Student: An arginine on a strand of our target, a winged helix-turn-helix transcriptional regulator from Reyranella sp., offers its backbone to a nanobody.

Target: MKETKMALELNDDDKVSLDGLIRTVMTVRETDPEMPAQTLYALLEIVKNPGITMIELQNKLNMSSAGTSRVVSRLSQIEKPNVPGLDFVLRSENLMDRRNKIVQPTPKGLAFVRKLLRKL

Starting nanobody: QVQLQESGGGLEQPGGSLRLSCATSGVSFSIHYIGWYRQAPGKQRELVATFNGDSIKLYADFVEGRFTISRDNAKNTVYLQMNGLRPEDTAVYYCHATIRKPGSNEGPNYWGQGTQVTVSS

Folding the sequences together gives this model.
């Protein structure tokens, strides 16, 4: 009976580590209370790999091109007509493949991810 | 009418140094990105270092602390100090700028004509 109860409980070190994840999630929610997980994941990949192509990002997200474009738009200056985005990224032309745009973090986006890292 | 002109490329020995310069005109240093890309034969053009806004500097992982981006706003010039040069740094180096356009999710890119850096093997 004791072993079953102990097997279902996180240890104290895990609880401390979990506090870091909770603080990180709370910080995301302060910025966008309804941010989809795929939107946060995309931001983290873009900050880790500045100049990632839309195709590379699509593959990492395992999403359609249309879905990836919507995620990037939410992270950009304008999510959709008359709806501002987070302004964490900017798209620009990729000279090696002029049809495949690259994505770069803004200073605001980089600062936000650095803030998340400090909460861990 | 944005114009970018690179200079300072050349031939170096491994472990040597070069300083690249990019003279700019028609560009405000409050733009989104201004910095350096490179392209080796048969490879894709890749980011080396850039300013992100006024003071944030971004470096590719392969730089490994060997290169330093800087700028002199009075001279409208962006620099890349390249130390510890290696044969794999051999490439054409391009000055690059991205302008942030209000009301748009896309920023136009501008490129210089490139300057060759060659590090002998």
């Amino acid at each position: 009976m004791k072993e079953t109860k102990m097997a279902l409980e996180l240890n104290d070190d895990d609880k401390v580590s979990l506090d870091g994840l909770i603080r990180t999630v709370m910080t995301v929610r302060e910025t966008d209370p309804e941010m989809p997980a795929q939107t946060l994941y995309a931001l983290l990949e873009i900050v880790k790999n500045p100049g990632i192509t839309m195709i590379e990002l699509q593959n990492k997200l395992n999403m359609s091109s249309a879905g990836t474009s919507r995620v990037v738009s939410r992270l950009s200056q304008i999510e959709k007509p008359n709806v501002p985005g987070l302004d964490f990224v900017l798209r620009s032309e990729n000279l090696m493949d002029r049809r495949n745009k690259i994505v770069q973090p803004t200073p605001k986006g980089l600062a936000f991810v650095r803030k998340l890292l400090r909460k861990l | 009418q944005v114009q970018l002109q690179e200079s300072g490329g050349g031939l170096e020995q491994p472990g040597g140094s070069l300083r690249l310069s990019c003279a700019t005109s028609g560009v405000s240093f409050s733009i989104h990105y201004i910095g350096w890309y490179r392209q080796a034969p048969g490879k894709q053009r890749e980011l080396v270092a850039t300013f992100n806004g006024d003071s944030i500097k971004l470096y590719a992982d392969f730089v490994e602390g060997r290169f330093t981006i800087s700028r002199d706003n009075a001279k409208n010039t962006v620099y890349l100090q390249m130390n510890g040069l290696r044969p794999e740094d051999t490439a054409v180096y391009y000055c690059h700028a991205t302008i942030r356009k209000p009301g748009s999710n896309e920023g136009p890119n501008y490129w210089g004509q490139g300057t060759q850096v060659t590090v002998s093997s």

How do they meet?

Tutor: Numbering each chain sequentially, that is target Arg91, which pairs with the binder's CDR3 loop. CDR1 and CDR2 lie around target Pro105. All structures and binding effects here are computed, not measured.

Student: Taking the start as our template, is candidate N52I+T98V a tighter or looser binder?

Tutor: Tighter, by prediction, so it becomes the template. In CDR2, Ile52 gives up asparagine's hydrogen bond to target Pro105 but reaches target Leu110. CDR3's Val98 settles against target Ser92. Either swap may help through nonpolar packing.

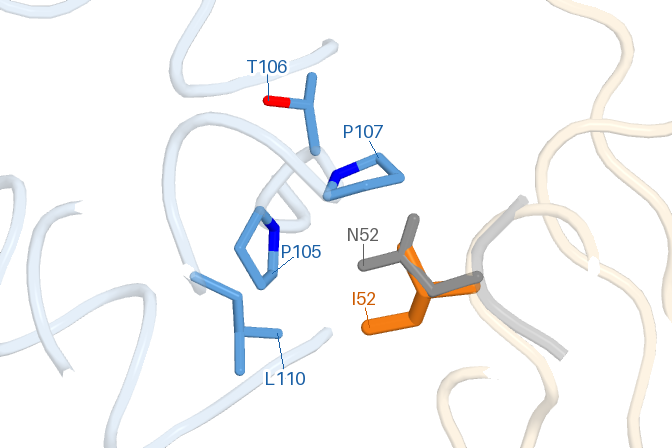
N52I, old side chain gray and new orange, with target Pro105, Pro107 and Leu110 in blue. Here and below, any dashes link polar atoms that lie close in one sampled model; a bond that most other predictions lack is treated as absent in the text.

Student: Your verdict on G53A+V98R+S104N: help, hindrance or neither?

Tutor: A large predicted hindrance, with no reliable pose. Arginine may crowd the target strand where Val98 sits, though the other swaps could contribute.

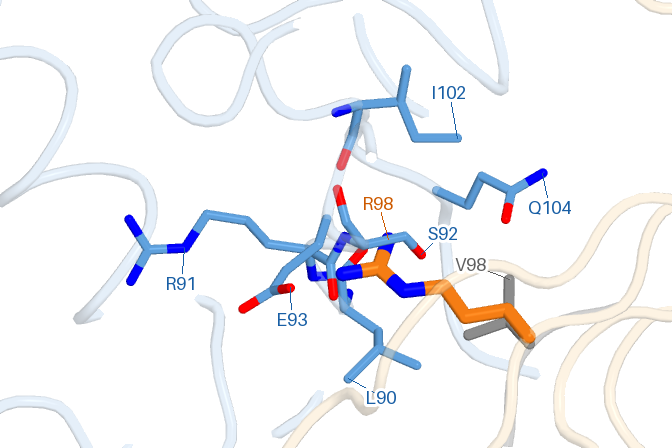
V98R laid onto the earlier pose, near target Leu90, Ser92 and Gln104.

Student: R100Y+E106R would impair recognition. True?

Tutor: True, severely, in the model. The template's CDR3 has salt bridges from Arg100 to target Asp87 and Glu106 to target Lys101. Removing one charge and reversing the other probably explains why no convincing complex forms.

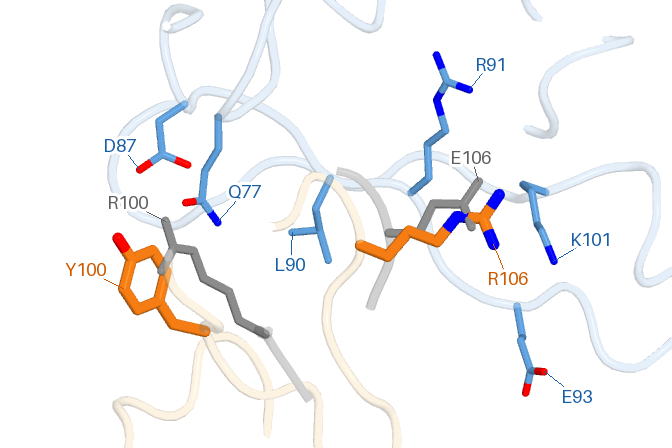
R100Y and E106R near target Asp87, Arg91 and Lys101.

Student: Does F29G+I52N+K101Q make a weaker binder?

Tutor: Yes, predicted far weaker, with its placement uncertain. It removes Ile52's nonpolar side chain and alters binder Lys101, whose backbone bonds to target Gln77. CDR1's Phe29 has no steady contact. The blame cannot be apportioned.

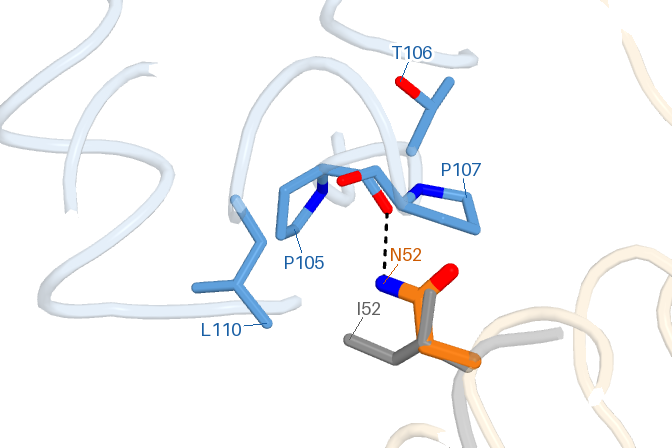
I52N near target Thr106, Pro107 and Leu110.

Student: Is N105S tighter or looser?

Tutor: Looser, as modelled, and without a dependable pose. CDR3's Asn105 hydrogen-bonds to the backbone of target Gln77 and Ile78, and serine may be too short to do likewise.

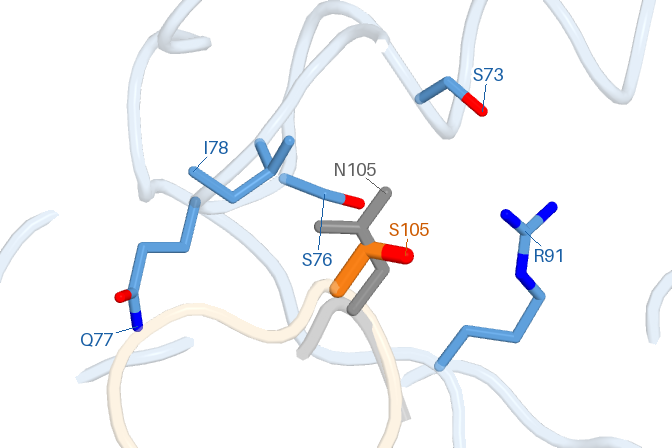
N105S near target Gln77, Ile78 and Arg91.

Student: Does N105L help or hinder?

Tutor: It is predicted to hinder greatly, leaving the docking unresolved. Leucine is about asparagine's size, but its side chain cannot hydrogen-bond, suggesting that this target loop needs a polar partner.

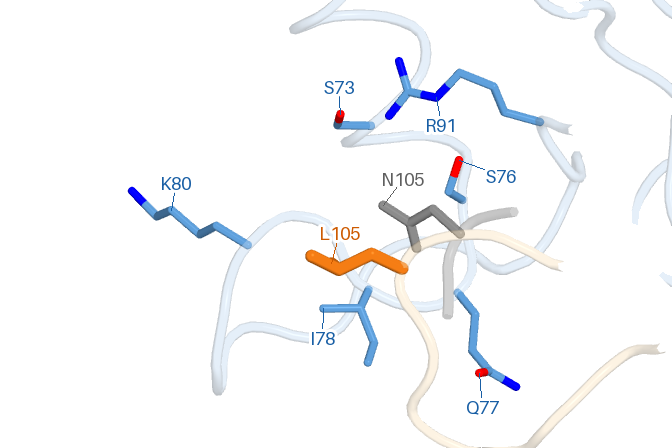
N105L near target Ser76, Gln77 and Ile78.

Student: L58F would impair recognition. True?

Tutor: Not true; predicted recognition improves, and this becomes the template. CDR2's residue 58 touches target Pro50 before and after, but an aromatic face plausibly fits the proline ring better.

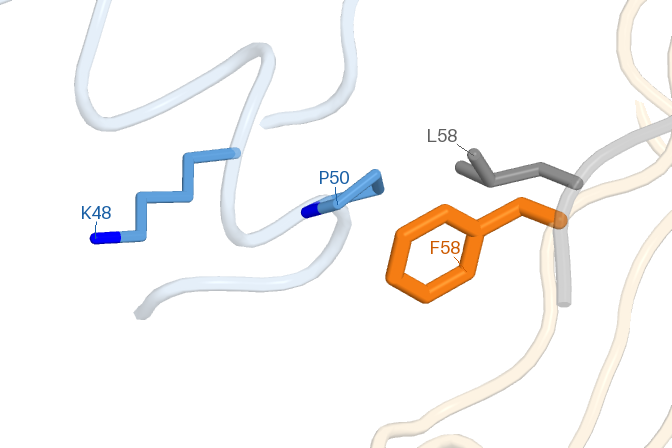
L58F near target Lys48 and Pro50.

Student: Might Y33W+F58L+E106R weaken binding?

Tutor: Yes, sharply, the prediction says, and no trustworthy pose emerges. It undoes Phe58, reverses Glu106's charge beside target Lys101, and replaces CDR1's Tyr33, which bonds to the target backbone from Gln104 to Thr106. Any could matter.

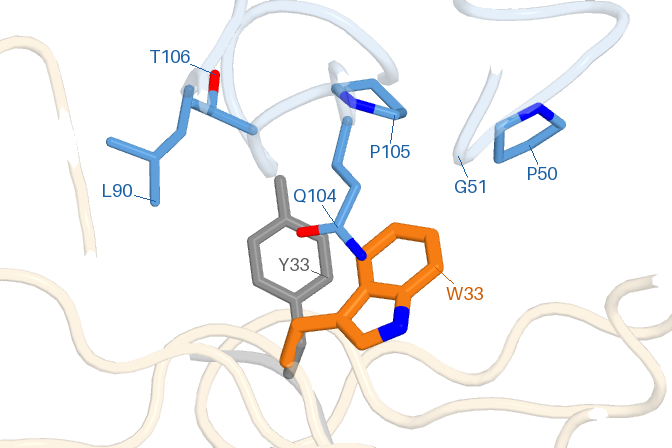
Y33W near target Pro50, Gln104 and Pro105.

Student: Tighter or looser with Y33W+F58P?

Tutor: Computed to be looser. Trp33 lies against target Pro50, Gln104 and Pro105 without tyrosine's hydrogen bonds. Pro58 lets go of target Pro50, and binder Ile56 leaves target Leu110, perhaps because proline distorts CDR2.

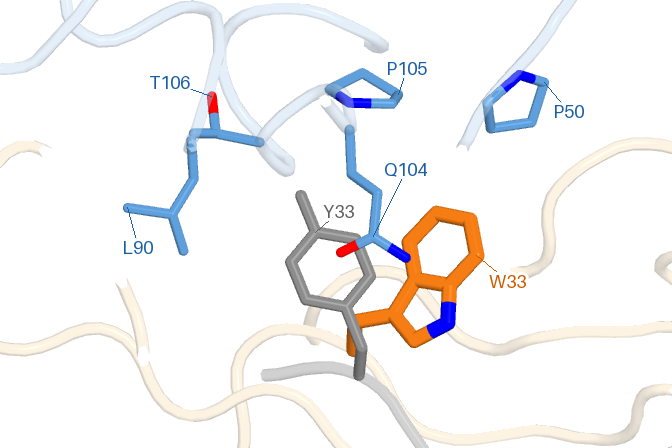
Y33W near target Leu90, Gln104 and Pro105.

Student: What is your verdict on Y33Q+G103A?

Tutor: A major hindrance in the model. Gln33 bonds to target Gln104 but lacks tyrosine's wider reach. Ala103 keeps its backbone bond to target Gln77, while binder Arg100 and Lys101 lose their bonds to that residue. Neither swap is isolated.

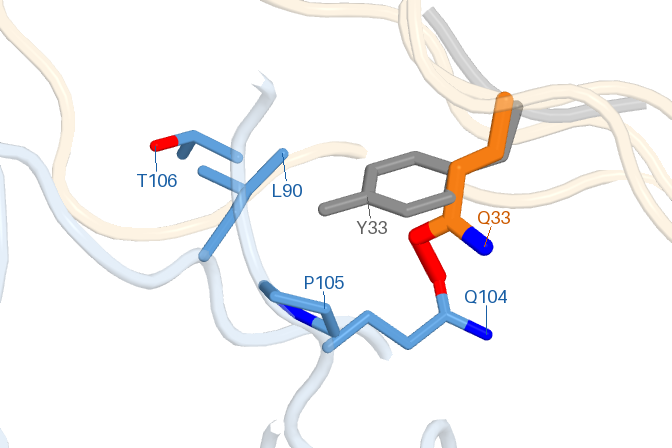
Y33Q near target Leu90, Gln104 and Thr106.

Student: Is it true that P108F would impair recognition?

Tutor: True, as predicted. Neither residue at this CDR3 position holds a steady contact. Binder Glu106 gains a salt bridge to target Arg91, but His32 loses target Pro107 and Arg100 loses target Gln77, suggesting the loops shift.

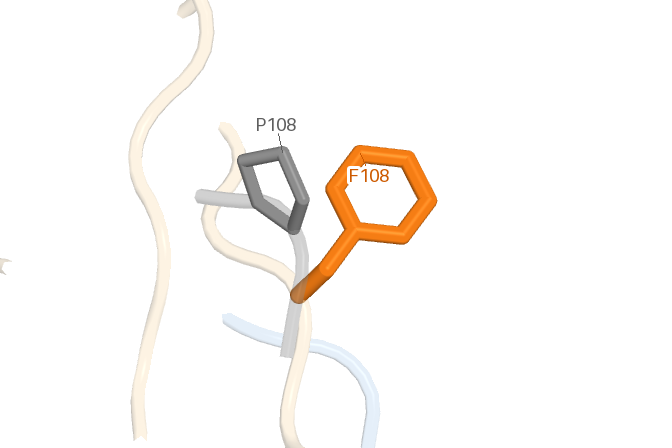
P108F, with no target residue close enough to draw.

Student: Does Y33T+S55V+P108F make the binder weaker?

Tutor: Stronger, in fact, by prediction, and all three enter the template. Thr33 touches just target Gln104, and CDR2's Val55 stays off the interface. Phe108 now meets target Glu93, binder Gly107 adds a backbone bond to that glutamate, and Glu106 bridges to target Arg91. Since P108F alone hurts, context matters: perhaps the smaller Thr33 lets CDR3 settle along the strand.

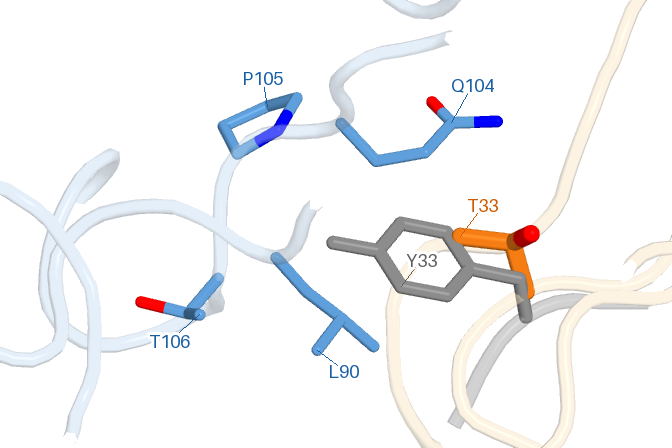
Y33T near target Leu90, Gln104 and Pro105.

Student: Is F29G+S104Y tighter or looser than that template?

Tutor: Modelled as tighter, so both swaps carry forward. Neither new residue steadily touches the target. Binder Val98 gains target Gln104, while Asn105 loses its bond to target Gln77. These contacts do not explain the gain.

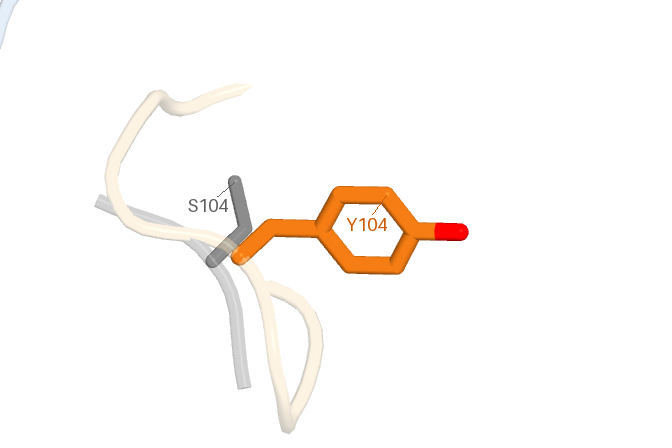
S104Y, with no target residue close enough to draw.

Student: Help, hindrance or neither for I52R+N105V?

Tutor: A severe computed hindrance, with no credible pose. Arginine brings charge where Ile52 nestles among target Pro50, Pro105 and Leu110, and valine lacks the amide that bonds to target Ile78. Both look costly.

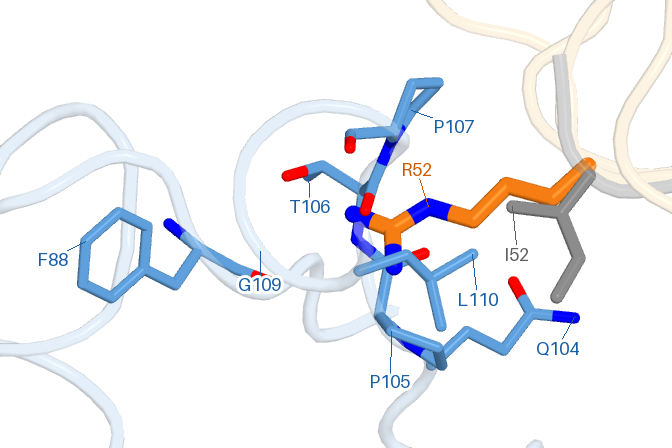
I52R laid onto the earlier pose, near target Pro105, Pro107 and Leu110.

Student: I52L+F58A would impair recognition. True?

Tutor: True, predicted recognition suffers. Leu52 still reaches target Leu110, but binder positions 47, 52 and 58 all lose target Pro50. Uncovering that ring is a likely cost.

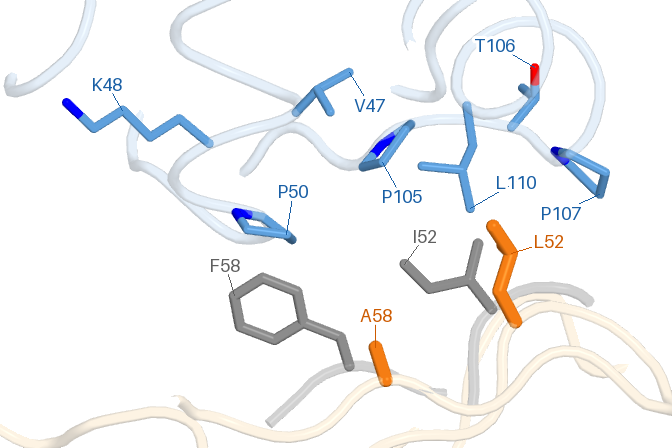
I52L and F58A near target Pro50, Pro107 and Leu110.

Student: Would G107K give a weaker binder?

Tutor: Yes, it is expected to be much weaker, with no settled pose. Binder Gly107 pairs backbone to backbone with target Arg91 and Glu93, an approach that probably leaves no room for lysine.

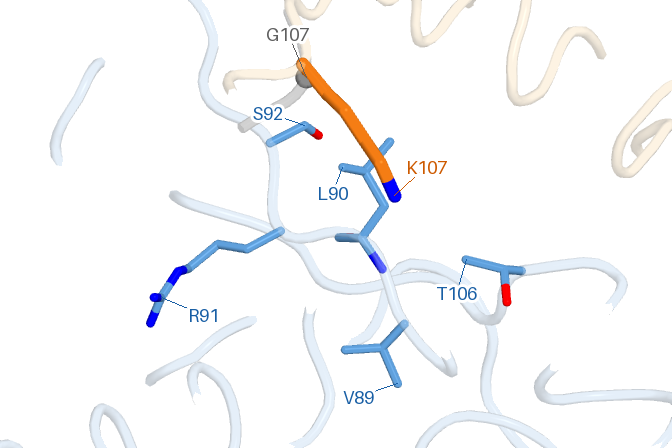
G107K laid onto the earlier pose, near target Leu90, Arg91 and Ser92.

Student: Is T33S+F108L tighter or looser?

Tutor: Neither; predicted affinity roughly matches the template, which stays. Ser33 keeps the hydrogen bond to target Gln104, and Leu108 still touches target Leu95, so similar chemistry seems to suffice.

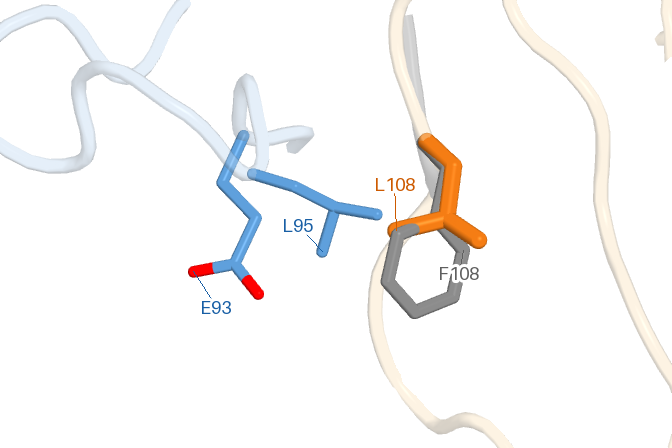
F108L near target Glu93 and Leu95.

Student: Your verdict on I56M?

Tutor: Neither help nor hindrance, as computed, so Ile56 stays. Methionine at this CDR2 position keeps target Leu110 and drops target Pro107, apparently at little cost.

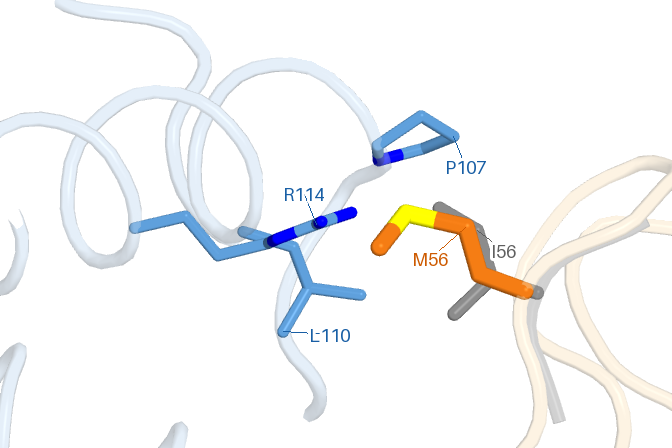
I56M near target Pro107, Leu110 and Arg114.

Student: Which design comes out best?

Tutor: The one carrying F29G+Y33T+N52I+S55V+L58F+T98V+S104Y+P108F, predicted to bind far better than the start, with a confidently modelled interface.

Its sequence: QVQLQESGGGLEQPGGSLRLSCATSGVSGSIHTIGWYRQAPGKQRELVATFIGDVIKFYADFVEGRFTISRDNAKNTVYLQMNGLRPEDTAVYYCHAVIRKPGYNEGFNYWGQGTQVTVSS

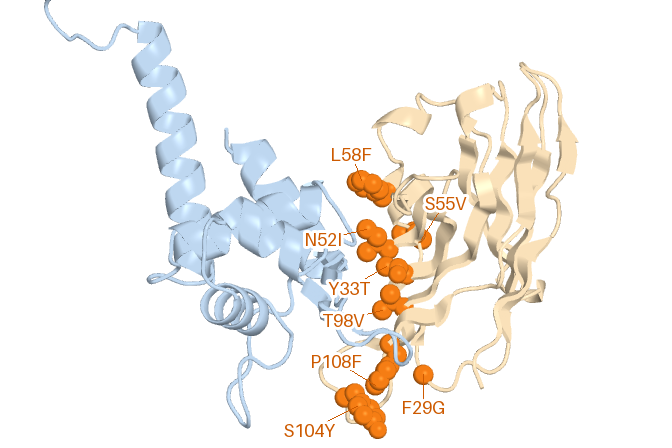
The final complex, target pale blue and binder pale orange, with changed side chains as orange spheres.

Student: So what does this target want from a binder?

Tutor: The predictions favor nonpolar cover for target Pro50, Pro105, Pro107 and Leu110, supplied by binder Leu47, Ile52, isoleucine or methionine at 56, and an aromatic ring at 58.

In CDR3 they favor Gly107 and Asn109 pairing with the target strand at Arg91 and Glu93, Asn105 bonding to target Ile78, and a compact Val98. Complementary charges flank this pairing: Arg100 for target Asp87, and Glu106 for target Arg91 and Lys101. A small hydroxyl side chain at binder 33, facing target Gln104, works alongside a hydrophobe at 108, facing target Leu95.

They disfavor lysine at binder 107 and losing the amide at 105. Less certainly, because those swaps come in combinations, they also disfavor arginine at 52, 98 or 106, and leaving target Pro50 bare.